# Tuning a minibinder against an archaeal Lrp/AsnC regulator

A lysine ends the target chain, offering a binder a positive charge, a long hydrocarbon stem and backbone groups available for hydrogen bonding. The target is an Lrp/AsnC family transcriptional regulator from the DPANN group, possibly a single domain of it, and the binder has 82 residues.

Target sequence: MLLNKSAMVMCGCITMKAYVQVSLDSAREKEVLEKLQSLPEVIDVHILFGEWDMIAKIDLPNPEELGSFVIDKIRSLPGVKLTSTMVIAK

Starting binder sequence: SKRTMNAHVPLGGKGELRLILEVDEDGNAVDADMVLQGVSYEELSPEARERIEALLEEVKRNPGLLREVAERIADIIRAALS

A model of the two together, with the target as the first chain:
């Protein structure tokens, strides 16, 4: 069960935030951006210029769910080539 | 819309610090996040954490200091590791 962003903050539940950098293998930036923005675990998405095409900030309860989310919901998107996860310490 | 600014500072060995600042369209900082690799934030002293958190607030007030603040945070962490 996924908590929405507001419920996680209000209940004081321990959560983890991370950045996931995403590279694309084709010109599907708009499709991937819109899909990422639709996911409730995704706080925000920014377009990048350079070796990574975008970066998503995400909020999830623990490292296991973070790993599963990246694999199942981000890396699975058509056009996603590589991802790199950076867990926020503070 | 919003964008990110980041600074990446090695801490020695496998340790790395990355500071990521989220800024709005006007250039105002909306968040400053710290990523640590090879170092546990929770294991730093309360004094070190307080100093780091103050620096994170300072960089939000002045995004142009991002690299300088990242270096100052790195110095705090390196001192705590030695």
């Amino acid at each position: 069960m996924l908590l929405n962003k507001s419920a996680m903050v209000m209940c004081g539940c321990i959560t983890m935030k991370a950045y996931v950098q995403v590279s694309l293998d084709s010109a599907r930036e708009k499709e991937v951006l819109e899909k990422l923005q639709s996911l409730p675990e995704v706080i925000d998405v920014h377009i990048l210029f350079g070796e990574w095409d975008m970066i998503a900030k995400i909020d999830l309860p623990n490292p296991e769910e973070l790993g599963s989310f990246v694999i199942d919901k981000i890396r699975s998107l058509p056009g996603v080539k590589l991802t790199s996860t950076m867990v926020i310490a503070k | 819309s919003k964008r990110t600014m980041n600074a990446h500072v090695p801490l020695g060995g496998k340790g790395e610090l990355r500071l990521i600042l989220e800024v709005d369209e006007d250039g105002n900082a909306v968040d400053a996040d710290m990523v640590l690799q090879g170092v546990s934030y929770e294991e730093l002293s309360p004094e070190a954490r307080e100093r780091i958190e103050a620096l994170l607030e300072e960089v939000k007030r002045n995004p142009g200091l991002l690299r300088e603040v990242a270096e100052r945070i790195a110095d705090i962490i390196r001192a705590a590791l030695s």

All structures and binding outcomes here are computed, and none has been tested by experiment.

That terminal lysine is target K90. Binder Y41, E53 and L56 pack around it, with E53 adding a salt bridge. The binder's third strand runs alongside, where M34 makes backbone hydrogen bonds with target A89 and K90. On the target's sheet, K57 pairs with binder E22, D31 and D33, while Y19 and H46 offer rings for packing and hydrogen bonding.

Each candidate is made from the best design so far and compared with it.

## R to I at 18, V to S at 30, L to P at 36

The first candidate changes R to I at position 18, V to S at position 30 and L to P at position 36, and predicted binding is much weaker.

In the binder's second strand, R18 lies against target M86, which I18 only grazes. Position 30 has no stable target contact either way, and P36 keeps the contact with target A89. Binder E22 loses its hydrogen bond to target H46. Proline lacks a backbone NH and may disturb the third strand, but its effect is not isolated.

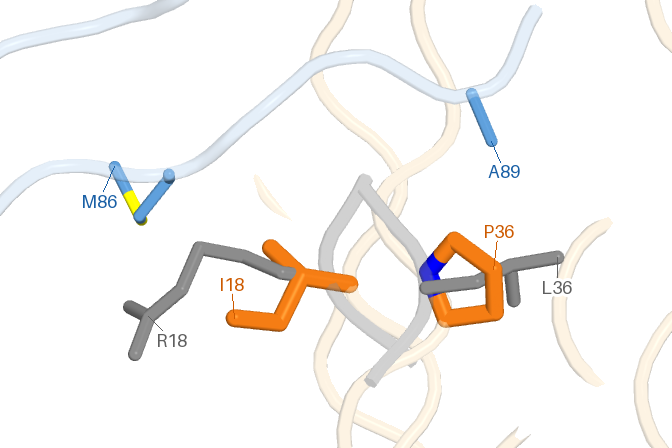
L to P at 36 and R to I at 18 near target M86 and A89, with old side chains gray, new ones orange and target residues blue. Here and below, any dashes link polar atoms that lie close in one sampled model; only those that persist from model to model count as bonds in the text.

## A to Y at 32

Changing A to Y at position 32 lowers predicted affinity.

This third-strand alanine hardly reaches target K90, whereas tyrosine packs against it. Elsewhere, binder K2 loses its salt bridge to target D44 and its backbone hydrogen bond to H46. Binder R18 leaves target M86 for Q21 and L48, and binder T4 gains a hydrogen bond to H46. The ring may win its local contact at the cost of shifting the wider interface.

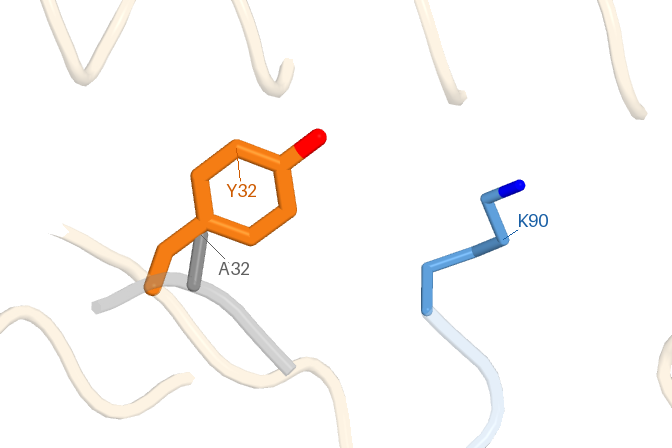
A to Y at 32 beside target K90.

## D to E at 31

With D to E at position 31, computed binding stays about level.

The longer acid, also in the third strand, gives up the salt bridge to target K57, and binder E22 loses its hydrogen bond to target H46. Both appear dispensable here, perhaps because other binder acids still pair with K57.

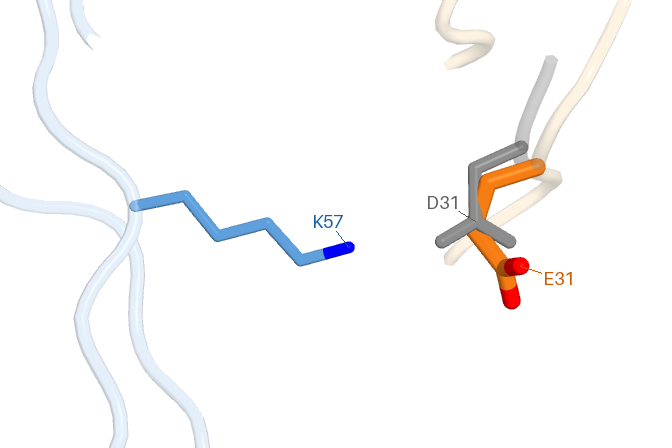
D to E at 31 beside target K57.

## R to K at 18

R to K at position 18 leaves predicted affinity essentially unchanged.

Lysine rests against target M86 just as arginine does, so this contact seems not to need arginine's guanidinium group. The starting design stays in place.

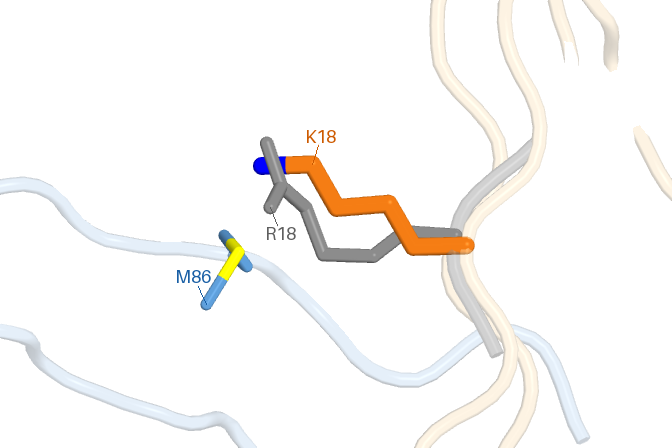
R to K at 18 beside target M86.

## R to Y at 18, I to L at 20, L to M at 36

This candidate combines R to Y at position 18, I to L at position 20 and L to M at position 36. Computed binding drops sharply.

The original residues touch target M86, Y19 and A89, respectively. The variant has no reliable predicted placement, so its contacts cannot be read. Conservative hydrophobic swaps can still alter the fit, but any of the three could be responsible.

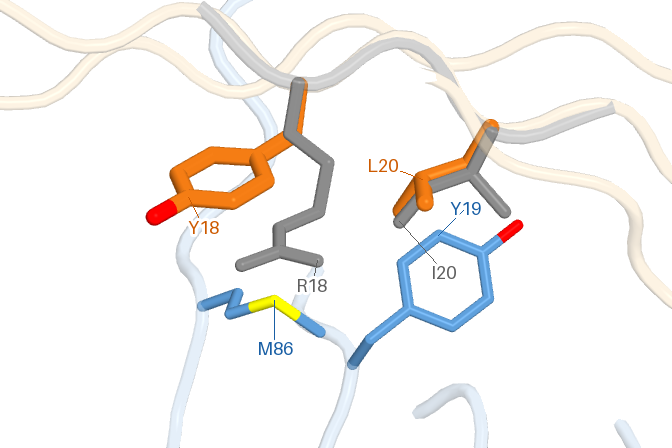
R to Y at 18 and I to L at 20, laid onto the earlier design's pose near target Y19 and M86.

## K to R at 2, R to Q at 3, L to I at 36

Together, K to R at position 2, R to Q at position 3 and L to I at position 36 are computed to be unfavorable.

Near the binder's N terminus, K2 forms a salt bridge with target D44 and contacts target H46 through both packing and a backbone hydrogen bond. R2 only brushes them. Position 3 remains marginal, I36 still meets target A89, and binder E22 loses its hydrogen bond to H46. The looser N terminus is a plausible cause, though unproven.

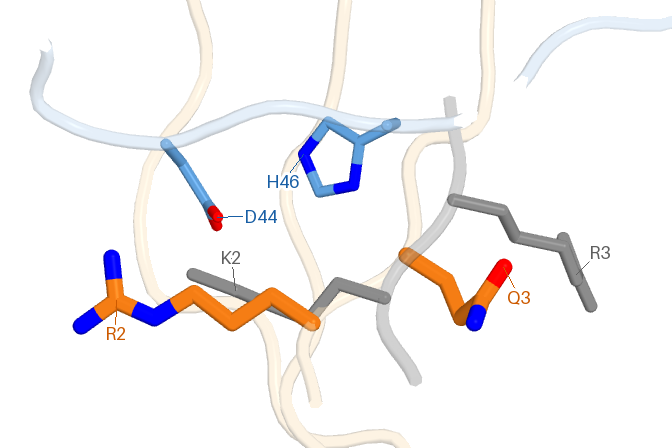
K to R at 2 and R to Q at 3 near target D44 and H46.

## K to Q at 2, D to K at 33, V to Y at 35

Predicted affinity is far lower with K to Q at position 2, D to K at position 33 and V to Y at position 35.

In the third strand, D33 hydrogen-bonds to target Y19, packs against Y19 and I88, and pairs with K57. Its neighbor V35 sits against target M86 and I88. No dependable pose emerges for the variant. Lysine at 33 could repel target K57, tyrosine could crowd the strand, and glutamine cannot form the salt bridge to target D44.

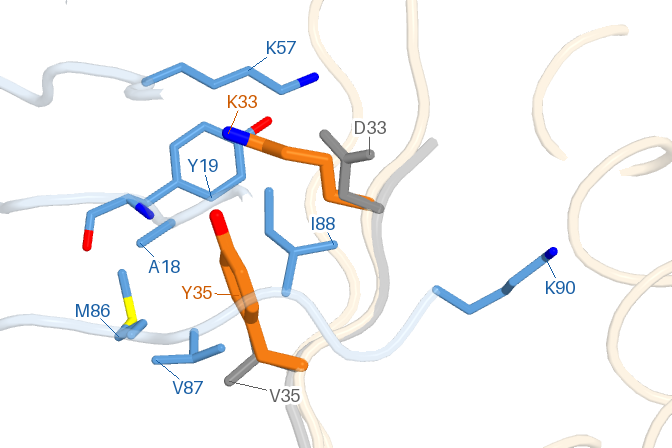
V to Y at 35 and D to K at 33, laid onto the earlier design's pose near target Y19, K57, M86, I88 and K90.

## Y to D at 41

Changing Y to D at position 41 makes predicted binding much weaker.

From a binder loop, Y41 packs against target K90. Aspartate might seem a natural partner for lysine, yet the complex can no longer be modelled with confidence. This single change suggests that the ring matters, either by covering the lysine's stem or by supporting the binder's own structure.

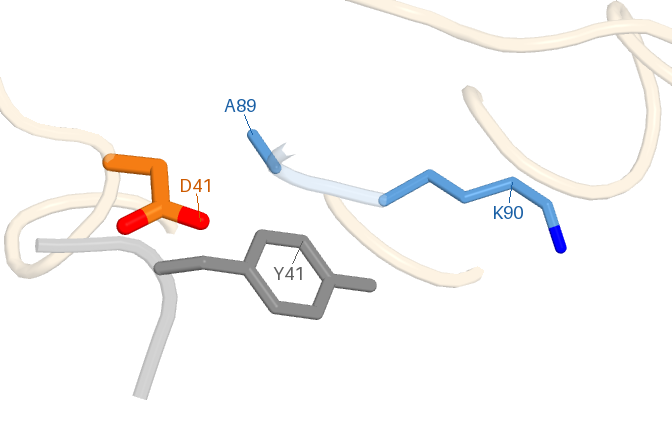
Y to D at 41 near target A89 and K90.

## E to M at 22, D to M at 33, E to D at 53

With E to M at position 22, D to M at position 33 and E to D at position 53, computed binding goes down steeply.

The methionines remove acids that pair with target K57 and hydrogen-bond to target H46 and Y19. In the binder's first helix, the shorter D53 may struggle to reach target K90. The resulting pose is too uncertain to check these explanations.

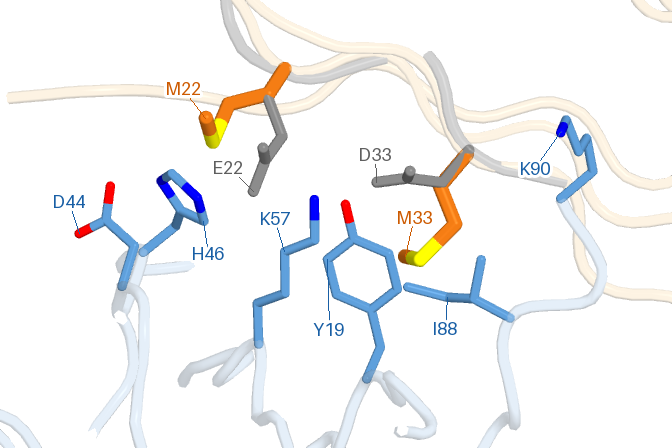
D to M at 33 and E to M at 22, laid onto the earlier design's pose near target Y19, H46 and K57.

## T to I at 4

T to I at position 4 gives higher predicted affinity.

Both residues pack against target H46 from the binder's first strand, so the contacts alone do not explain the gain. Isoleucine keeps threonine's strand-friendly branching and replaces its hydroxyl with hydrocarbon, which probably suits the nearby rings and aliphatic side chains. This candidate becomes the best design so far.

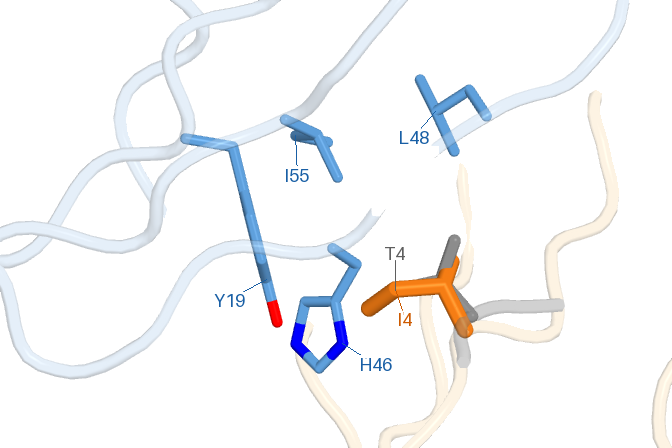
T to I at 4 among target Y19, H46, L48 and I55.

## I to L at 4

After I to L at position 4, predicted binding is about as strong as before.

Leucine keeps the contact with target H46 and also reaches I55, while binder E22 loses its hydrogen bond to H46. Either large aliphatic residue seems to suit this spot, and I4 is retained.

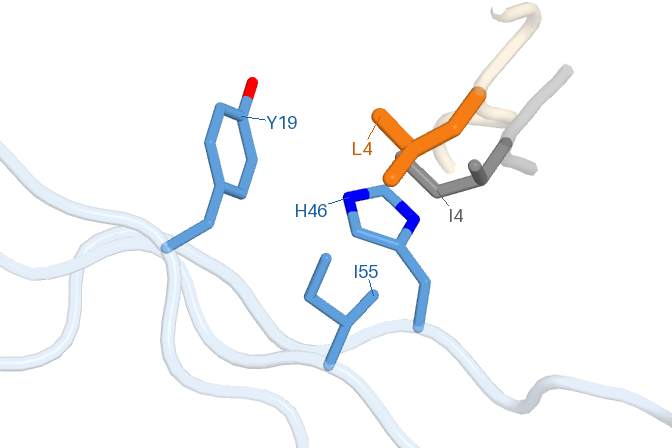
I to L at 4 near target Y19, H46 and I55.

## I to T at 4, R to V at 18, D to V at 33

The combination of I to T at position 4, R to V at position 18 and D to V at position 33 is computed to be highly unfavorable.

The variant finds no convincing placement. Threonine undoes the earlier gain beside target H46, and V18 has less reach toward target M86. V33 can neither hydrogen-bond to target Y19 nor pair with K57. Their separate costs are unknown.

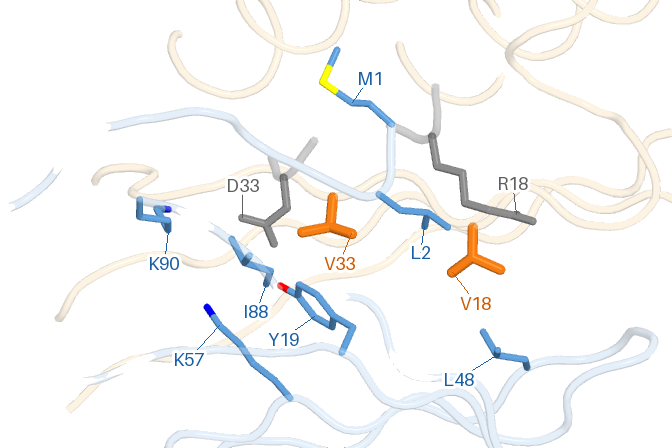
D to V at 33 and R to V at 18 near target Y19, L48, K57 and I88.

## E to K at 22, D to G at 31, D to P at 33

This candidate changes E to K at position 22, D to G at position 31 and D to P at position 33. Predicted affinity falls a long way.

Binder E22 lies near the like-charged target D44, so lysine could relieve some repulsion. However, the changes remove every acid paired with target K57, and glycine and proline both tend to destabilize strands. Either effect could explain why no trustworthy pose is found.

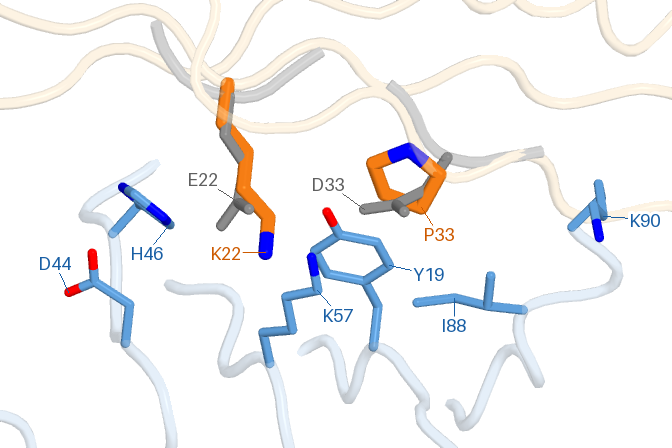
E to K at 22 and D to P at 33, laid onto the earlier design's pose near target Y19, D44, H46 and K57.

## M to F at 34

M to F at position 34 sends computed binding down by a wide margin.

Phenylalanine preserves the backbone hydrogen bonds with target A89 and K90 and adds packing against both, while binder L36 loses touch with A89. These contacts hardly account for so large a drop. The rigid ring may fit poorly where flexible methionine can adapt.

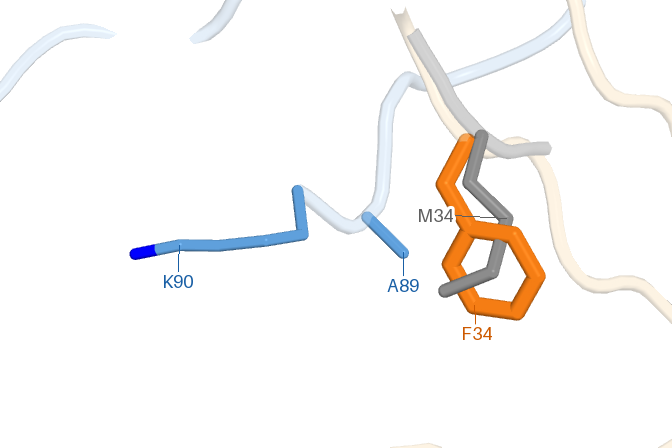
M to F at 34 beside target A89 and K90.

## L to I at 56

L to I at position 56 makes little difference to predicted binding.

Both isomers pack against target K90 from the binder's first helix, suggesting some tolerance in shape. L56 stays.

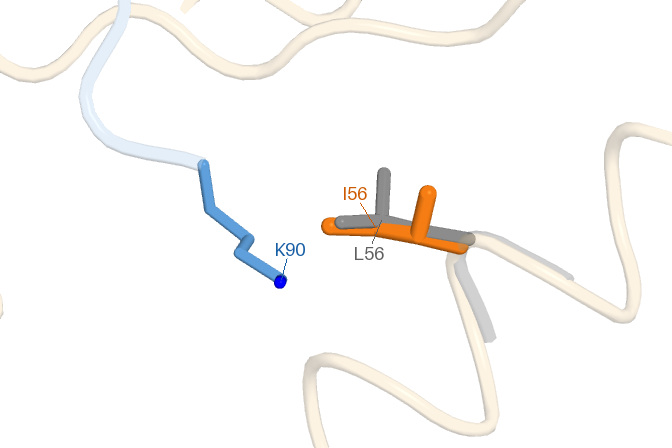
L to I at 56 beside target K90.

## R to N at 18, E to D at 22, A to R at 32

With R to N at position 18, E to D at position 22 and A to R at position 32, predicted binding is stronger.

N18 only skims target M86. D22 gives up the hydrogen bond to target H46 and the salt bridge to K57, and remains near D44. R32, like alanine, scarcely meets target K90.

The new contacts arise elsewhere: binder I4 now also packs against target Y19 and I55, and binder V35 reaches target V87. The shorter side chains may let the hydrophobic surfaces settle together, although no single change can be credited. All three are carried forward.

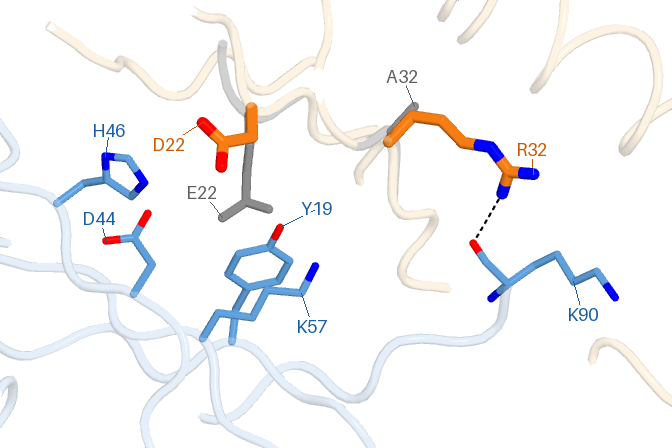
E to D at 22 and A to R at 32 near target Y19, D44, H46, K57 and K90.

## I to V at 4, N to Q at 18, L to I at 56

Changing I to V at position 4, N to Q at position 18 and L to I at position 56 leaves predicted affinity much lower.

V4 keeps target H46 but loses Y19 and I55, and binder V35 loses target V87. Q18 remains marginal at target M86, and I56 still packs against target K90. Since the change at 56 was neutral alone in an earlier design, the smaller valine is a likely contributor, though it is not isolated.

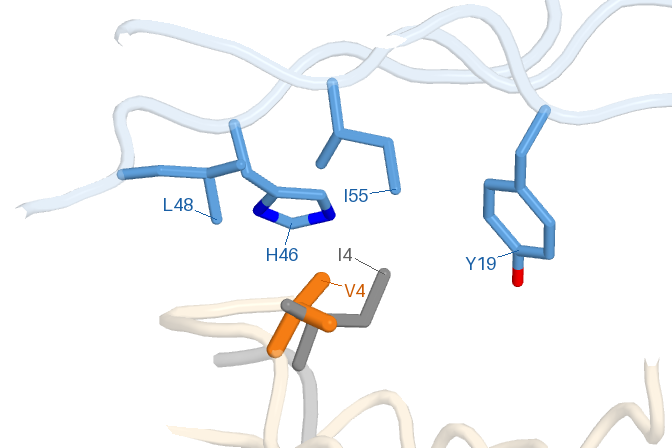
I to V at 4 among target Y19, H46, L48 and I55.

## The resulting design

The best design overall carries T to I at position 4, R to N at position 18, E to D at position 22 and A to R at position 32. Its predicted binding is much stronger than that of the starting design, and its interface is modelled with confidence.

Final binder sequence: SKRIMNAHVPLGGKGELNLILDVDEDGNAVDRDMVLQGVSYEELSPEARERIEALLEEVKRNPGLLREVAERIADIIRAALS

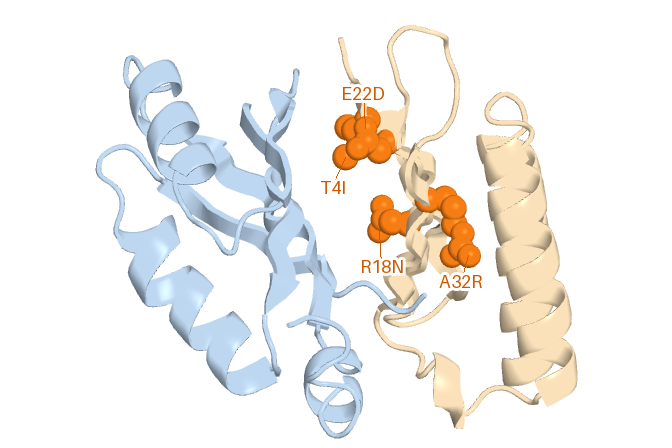
The whole final complex, with the target pale blue, the binder pale orange and side chains that differ from the start as orange spheres.

## What this target wants from a binder

The predictions favor a large aliphatic residue at binder position 4, where isoleucine covers target Y19, H46 and I55. Binder I20 and V35 extend this hydrophobic surface over target Y19 and M86 through I88.

Around target K90, they favor tyrosine at 41, leucine or isoleucine at 56, and methionine at 34, whose backbone pairs with the target's tail. E53 supplies the complementary charge.

The best model also retains binder D31 and D33 against target K57, and binder K2 against target D44. D33 looks the more important aspartate: every candidate replacing it has far weaker predicted binding, although each also carries other changes. Close packing at 18 and the polar contacts at 22 appear dispensable.

The predictions argue against aromatic rings at 32 and 34 and against aspartate at 41. More tentatively, they discourage shrinking position 4, placing proline in the third strand or stripping the acids from around target K57.